# Mutating a nanobody against the ribonuclease VapC

The target was the ribonuclease VapC from an Actinomycetes bacterium: MIIYCDSSVLLKRVLDEAGAAEFRSQFQGFIDGGTALATSALGELEVSRVCRRHFGDEGLEDARAALEDIAIMAVSDAILRNAADIPHRHLRSADAIHVASAFTLRADLVLTEDRQMRTACEELGLPVG

The starting binder was a 126-residue nanobody: EVQLQASGGGLVQAGGSLRLSCAASGRPNKISTIAWFRQAPGKEREFVTAIIWLNGYTSYTDSVKGRFTISRDNAKNTVYLEMNSLKPEDTAVYYCATGGYMDYTRESDEDLYDYWGQGTQVTVSS

Here is the predicted structure of the unmutated complex.
Amino acid sequence: MIIYCDSSVLLKRVLDEAGAAEFRSQFQGFIDGGTALATSALGELEVSRVCRRHFGDEGLEDARAALEDIAIMAVSDAILRNAADIPHRHLRSADAIHVASAFTLRADLVLTEDRQMRTACEELGLPVG
Amino acid sequence: EVQLQASGGGLVQAGGSLRLSCAASGRPNKISTIAWFRQAPGKEREFVTAIIWLNGYTSYTDSVKGRFTISRDNAKNTVYLEMNSLKPEDTAVYYCATGGYMDYTRESDEDLYDYWGQGTQVTVSS
Repeated sequence: MIIYCDSSVLLKRVLDEAGAAEFRSQFQGFIDGGTALATSALGELEVSRVCRRHFGDEGLEDARAALEDIAIMAVSDAILRNAADIPHRHLRSADAIHVASAFTLRADLVLTEDRQMRTACEELGLPVG
Repeated sequence: EVQLQASGGGLVQAGGSLRLSCAASGRPNKISTIAWFRQAPGKEREFVTAIIWLNGYTSYTDSVKGRFTISRDNAKNTVYLEMNSLKPEDTAVYYCATGGYMDYTRESDEDLYDYWGQGTQVTVSS
């Protein structure tokens, strides 16, 4: 089982946001079960930028923690072309890269709270959690 | 950070077999691809095989398909290379490498890999 996580989901590992405690319990269940977890290099960038904004220079350690045990896909030329071709009208470029990455990985589940990303995943046959 | 230790090389007769090991110490932030490269005397280093840790997907250079098998042991953070039907042309220093992003289109690209082990010598005599 392969789960693709966007950056907002990964950030719940290190930020005190609504639903973080419930998410961390669920996420630990995936890790304990040996579930393959992934994001993209864009997701790594987004986590790193948010952590730096929130925690300053020490935020690199928090970003590392948020990404612990996460496989990271390159944002290749093929990913960018596939992202551009997603037919969903209102999907922004960053979200399109996440969707294209999850599709290319053949993720069994996509974890995201973004409504447009969830709709795009469903249209592509990618289950959303 | 990650340190890699390649071992298991040696001298073997043509047609023989060897098993190389690549043990990782430390815990990478990224779960990625593990690869074997080799460098024969006077030649450029070349890709041999890789395995994607996430899903176990493997790839092989054409000259080793059917003779070499890459595998992993998650419990030991170790990757193995089973080399069978060895030929004198397989004589080289073998390096394991890991790191970076997963990129299914560039597994043979040395620039994909952030961490490299010390090589282990494999010598195949006629």

The site centered on a target strand, Ala71 to Met73, and its flanking loops. Nearby lay strand residues Ile2 and Ala36 and helix residues Glu44, Leu67, Thr104 and Leu105. Residues are numbered sequentially along each chain, not by an antibody scheme. All structures and binding outcomes here are predictions from modeled interfaces, not measurements.

Initially, the binder's CDR3 loop made most of the contacts, with Met102 hydrogen-bonding backbone to backbone with target Ile72 and Ala74. Binder Lys30 and Tyr101 both engaged target Glu44. Each mutant was built from, and compared with, the best design so far, called the template.

## L54V + Y104F

L54V + Y104F left predicted binding about the same, and the template stayed. In CDR2, Leu54 had rested on target Ala36 and Leu105, whereas the shorter valine met Ile2. In CDR3, position 104 moved from target Thr104 to Met73 and Leu105. Both side chains apparently traded one nonpolar contact for another.

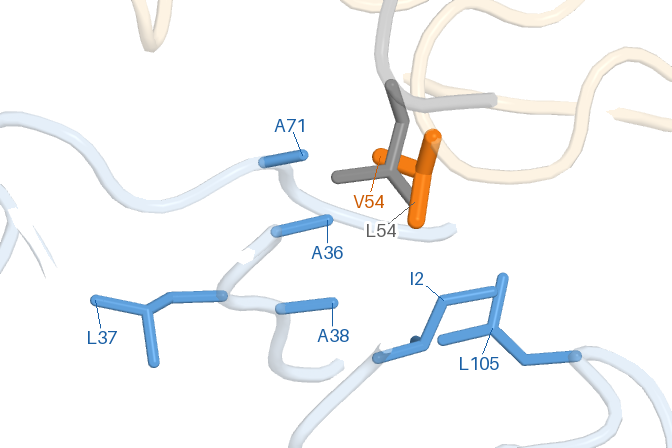
L54V near target Ile2, Ala36 and Leu105, with the old side chain gray, the new one orange and target residues blue. Dashes in these pictures mark polar contacts in a single prediction; some don't hold up in repeat predictions, and the text doesn't count them.

## N55S

N55S was strongly disfavored by the calculation, which found no reliable binding arrangement. Asn55, in CDR2, had only grazed target Ile2, so its contacts did not explain the loss. It may have supported the loop's shape.

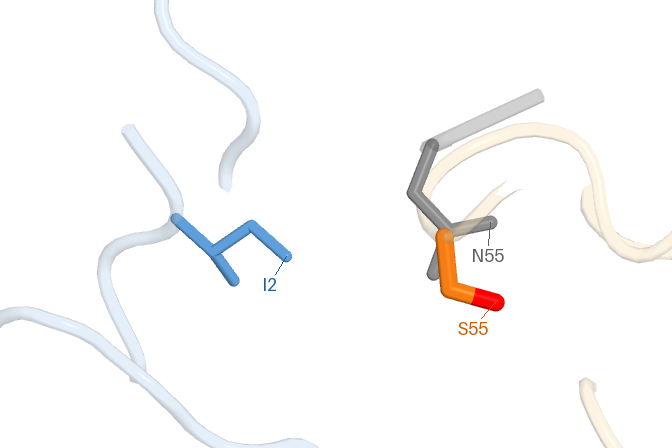
N55S beside target Ile2.

## I31T + Y101G + D103N

I31T + Y101G + D103N was predicted to impair binding severely, leaving no dependable complex. The binder's Ile31 had lacked a steady contact, and Asp103 had leaned on target Ala74. Tyr101 had lain against target Ala41, Glu44, Ile72 and Ala74 while hydrogen-bonding to Glu44. Removing its ring was the likeliest cause, though three simultaneous changes left this unproven.

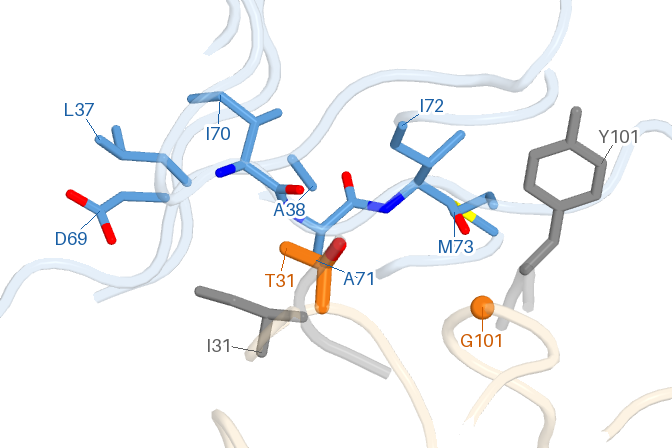
Y101G and I31T overlaid on the template's pose, near target Ile70, Ala71, Ile72 and Met73.

## R27H + D103N

The model rated R27H + D103N about level with the template, which was retained. Neither residue at CDR1 position 27 held a steady contact. Asn103 loosened its contact with target Ala74, while binder Tyr104 reached target Leu105 and binder Thr105 gained a hydrogen bond to Ser76 and contact with Ala78. The charge at 103 therefore seemed dispensable.

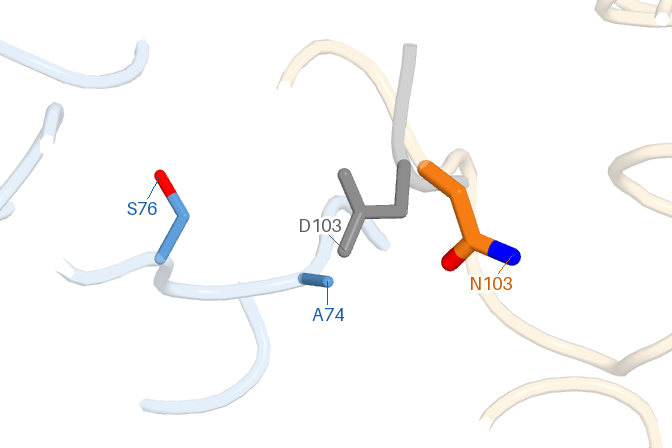
D103N near target Ala74 and Ser76.

## Y101F

Y101F was far inferior by the score and could not be placed with confidence. Phenylalanine keeps the ring but lacks the hydroxyl that had hydrogen-bonded to target Glu44. A carboxylate is costly to cover without a polar partner, which may explain why one oxygen mattered so much.

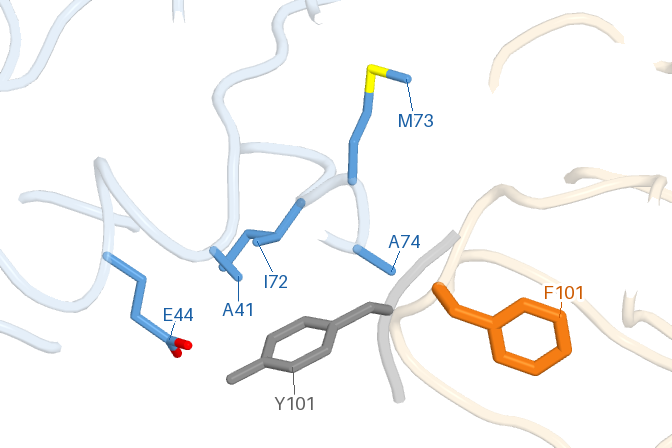
Y101F overlaid on the template's pose, near target Ala41, Glu44, Ile72 and Ala74.

## S32G + G100R

S32G + G100R was favored by the calculation and became the template. Position 32, in CDR1, had no steady contact before or after. In CDR3, Arg100 formed a salt bridge with target Glu44 where glycine had offered nothing. That pairing plausibly drove the gain, although S32G was not tested separately. Binder Arg27 also came close to the like-charged target Arg64.

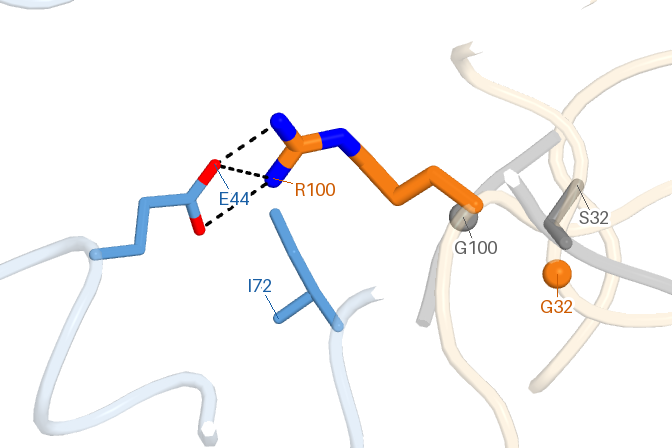
G100R and S32G, with target Glu44 and Ile72.

## R100Y

R100Y was predicted to improve binding further and was carried forward. Tyrosine replaced the salt bridge with a hydrogen bond to target Glu44 and laid its ring against Glu44 and Ile72, while binder Tyr101 lost its own bond to Glu44. Binder Lys30 now hydrogen-bonded to the backbone of target Leu67 and Ile70, and Arg27 no longer crowded Arg64. The benefit probably reflected this whole rearrangement.

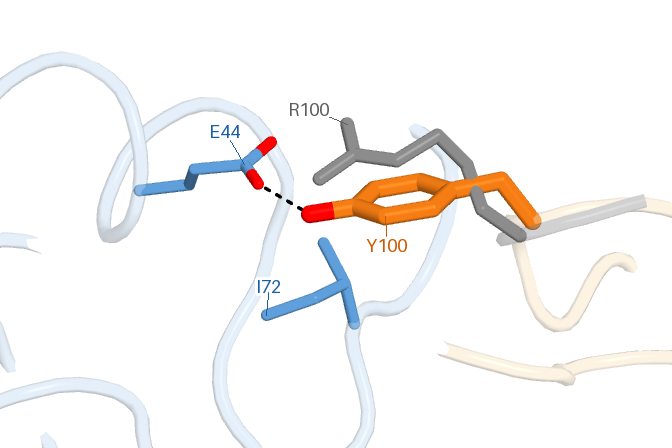
R100Y beside target Glu44 and Ile72.

## L54F + Y104R

L54F + Y104R was much less likely to bind, by the model, and yielded no trustworthy pose. In this template, Leu54 had touched target Ala36 and Ala71, and Tyr104 had covered Met73 and Leu105. A bulky ring may have crowded the first patch, or a charge may have suited the second poorly.

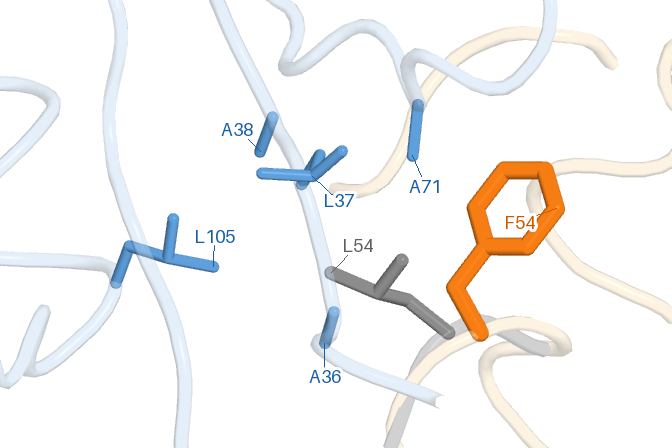
L54F overlaid on the template's pose, near target Ala36, Ala71 and Leu105.

## L54F + Y100F

The calculation heavily disfavored L54F + Y100F, again without settling on a complex. Besides enlarging the side chain against target Ala36 and Ala71, this mutant removed the hydroxyl linking binder Tyr100 to Glu44. Either change could have been responsible.

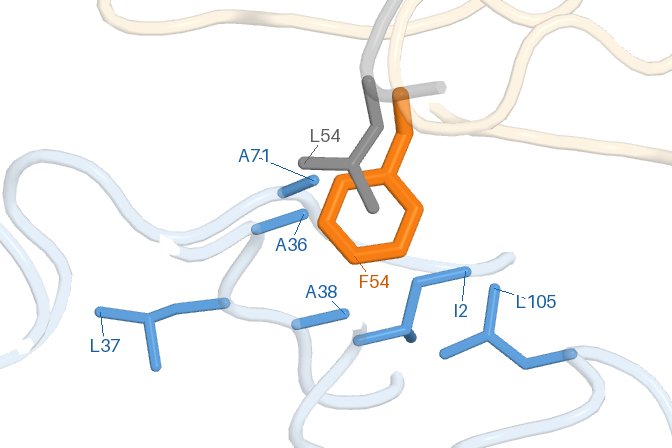
L54F near target Ile2, Ala36, Ala71 and Leu105.

## L54S + N55H + Y101F

Predicted binding fell sharply with L54S + N55H + Y101F, and no convincing interface remained. Serine shortened the nonpolar side chain facing target Ala36 and Ala71, and histidine replaced the asparagine near Ile2. Tyr101 had touched Ala41, Ile72 and Ala74 but no longer bonded to Glu44, so the earlier explanation for Y101F did not simply carry over.

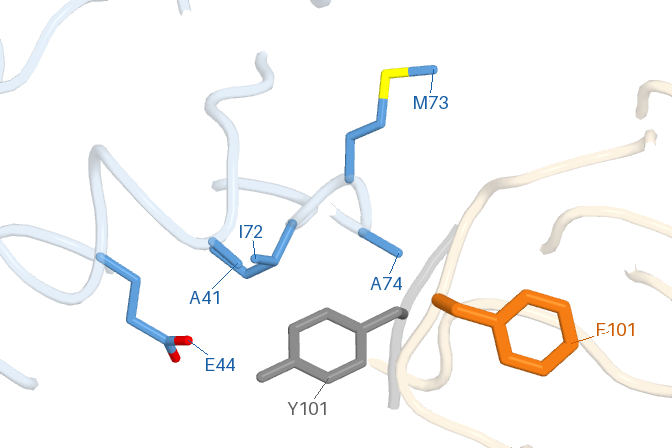
Y101F overlaid on the template's pose, with target Ala41, Glu44, Ile72 and Ala74.

## Y100R + M102W

Y100R + M102W scored far below the template and had no reliable pose. Position 100 gave up its ring against target Glu44 and Ile72, although an earlier template had accommodated arginine there. That cast more suspicion on replacing Met102, which had nestled among target Ala71, Ile72, Met73 and Leu105.

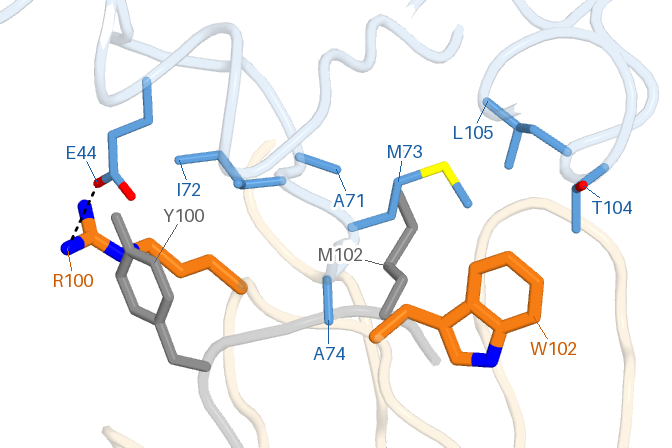
M102W and Y100R, with target Glu44, Ile72, Met73 and Leu105.

## K30R + N55S + Y101V

K30R + N55S + Y101V was predicted to weaken binding greatly, with no credible complex. The mutant altered the lysine bonded to the backbone of target Leu67 and Ile70, and removed the ring lying on Ala41, Ile72 and Ala74. It also included N55S, already damaging alone in the starting design, so it said little about arginine at 30.

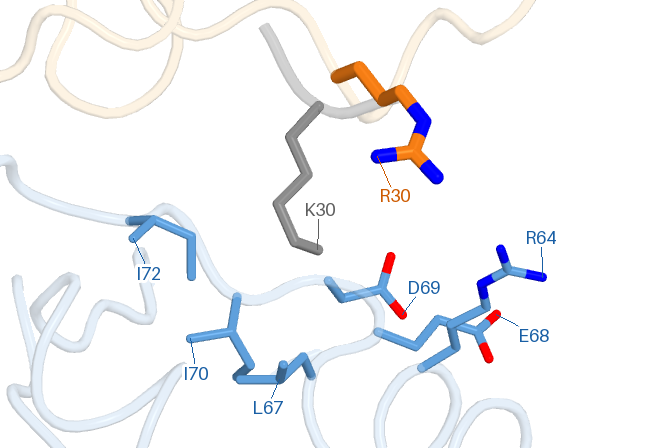
K30R overlaid on the template's pose, near target Arg64, Leu67 and Ile70.

## M102W

M102W alone was far inferior by the score, and the model could not position it confidently. Flexible methionine had fitted against target Ala71, Ile72, Met73 and Leu105 while its backbone paired with Ile72 and Ala74. A large, rigid indole probably could not occupy that space without disrupting the pairing.

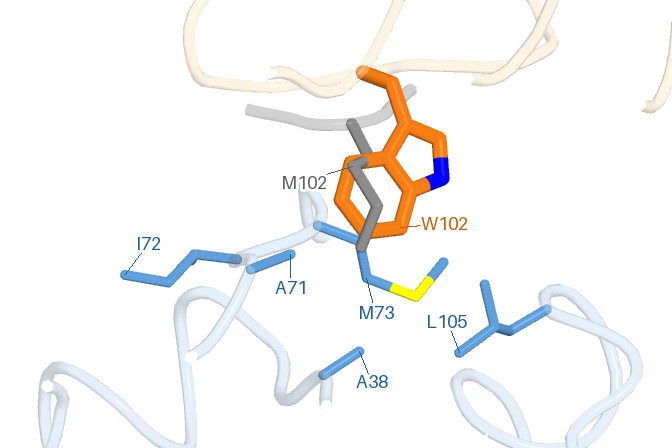
M102W among target Ala71, Ile72, Met73 and Leu105.

## K30G + M102W

By the model, K30G + M102W was much less likely to bind and lacked a dependable pose. Glycine removed the side chain that bonded to target Leu67 and Ile70. Because tryptophan at 102 had caused a similar loss alone, the effect of K30G could not be read.

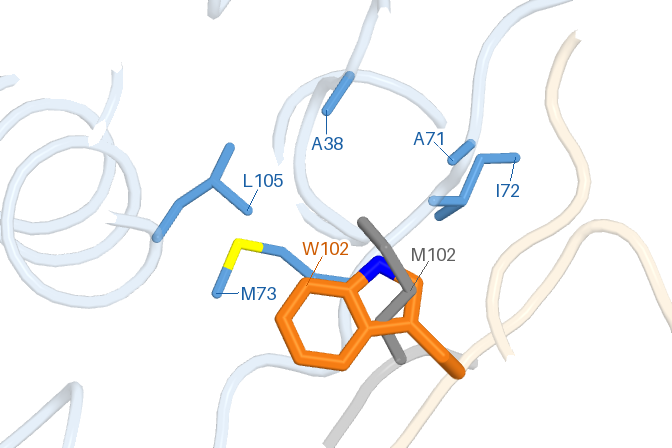
M102W beside target Ala38, Ala71, Met73 and Leu105.

## K30G + I31L + Y100R

The calculation favored K30G + I31L + Y100R, which became the template. Gly30 only brushed target Asp69 to Ala71, and Leu31 lightly touched Ala71. Arg100 did not keep tyrosine's bond to Glu44. Instead it took over Lys30's hydrogen bonds to the backbone of Leu67 and Ile70, rested on Ile72 and paired with that residue's backbone.

Binder Arg27 gained a salt bridge to target Glu68 and Asn29 met Asp69, while Tyr101 lost contact with Ala41 and Ala74. Removing the lysine may have made room for arginine and let CDR1 approach the acidic loop, but no mutant isolated these contributions.

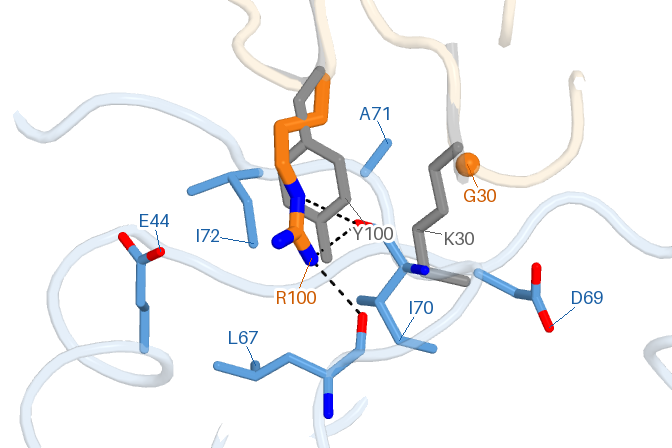
Y100R and K30G, with the earlier binder overlaid on the new pose, near target Glu44, Leu67, Ile70 and Ile72.

## L54S + Y104F

L54S + Y104F was predicted to impair binding and was not kept. Leu54 had spanned target Ile2, Ala36, Ala71 and Leu105, whereas serine reached only Ile2. Phe104 shifted from target Thr104 to Met73, and binder Gly30 gained a backbone hydrogen bond to Asp69. Since Y104F had appeared in a neutral mutant, lost nonpolar contact at 54 was the likelier cause.

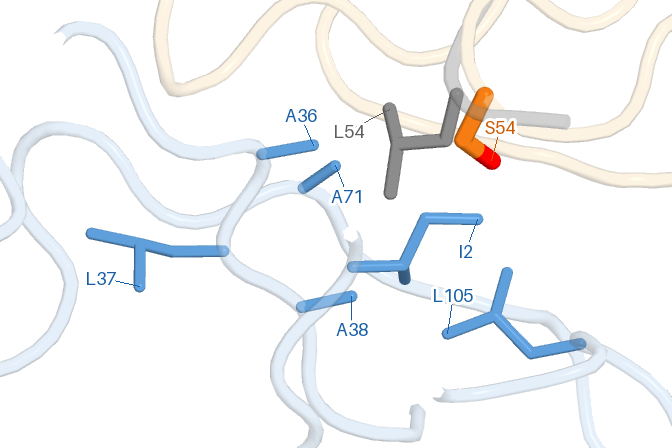
L54S near target Ile2, Ala36, Ala71 and Leu105.

## L54S + M102W

L54S + M102W was strongly disfavored, with no confidently modeled complex. It changed both binder residues that shared target Ala71 and Leu105, and the result matched every other mutant carrying Trp102.

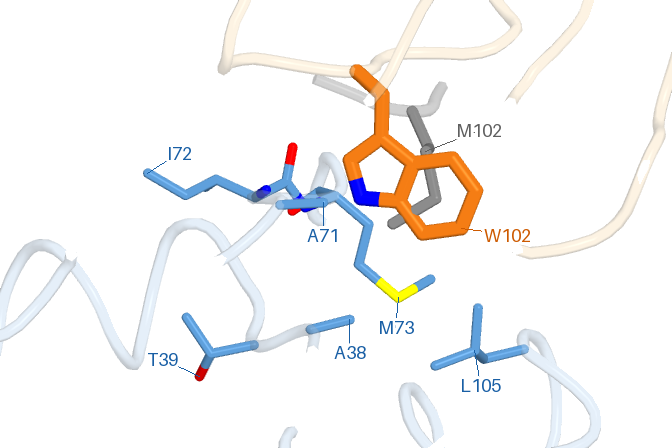
M102W near target Ala38, Thr39, Ile72 and Met73.

## The resulting design

The best design carried K30G + I31L + S32G + G100R relative to the start. It was far superior by the score, with a confidently modeled interface.

Its sequence was: EVQLQASGGGLVQAGGSLRLSCAASGRPNGLGTIAWFRQAPGKEREFVTAIIWLNGYTSYTDSVKGRFTISRDNAKNTVYLEMNSLKPEDTAVYYCATGRYMDYTRESDEDLYDYWGQGTQVTVSS

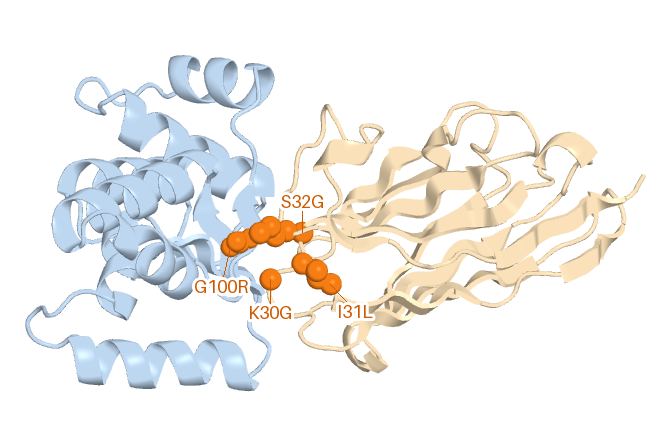
The final complex, with the target pale blue, the binder pale orange and the changed side chains as orange spheres.

## What this target wants from a binder

The predictions favored a CDR3 paired along the target strand, with Met102 bonded to the backbone of Ile72 and Ala74 and its flexible side chain against Met73 and Leu105. They also favored a hydrogen-bond donor for target Glu44, supplied in the final design by Tyr101. Position 100 suited tyrosine while Lys30 was present, but the best combination had Gly30, Leu31 and an Arg100 that reached the backbone of target Leu67 and Ile70.

Around this core, the preferred design placed Arg27 against acidic target Glu68 and Asp69, and a medium-sized aliphatic side chain, Leu54, on the nonpolar patch of Ile2, Ala36, Ala71 and Leu105. Asn55 hydrogen-bonded to the backbone of target Leu105. Binder positions 103 and 104 appeared to tolerate conservative changes.

The clearest changes to avoid, each predicted to be damaging alone, were M102W, Y101F and N55S. Phenylalanine or serine at 54 and arginine at 104 were also disfavored, though only in combination with other mutations.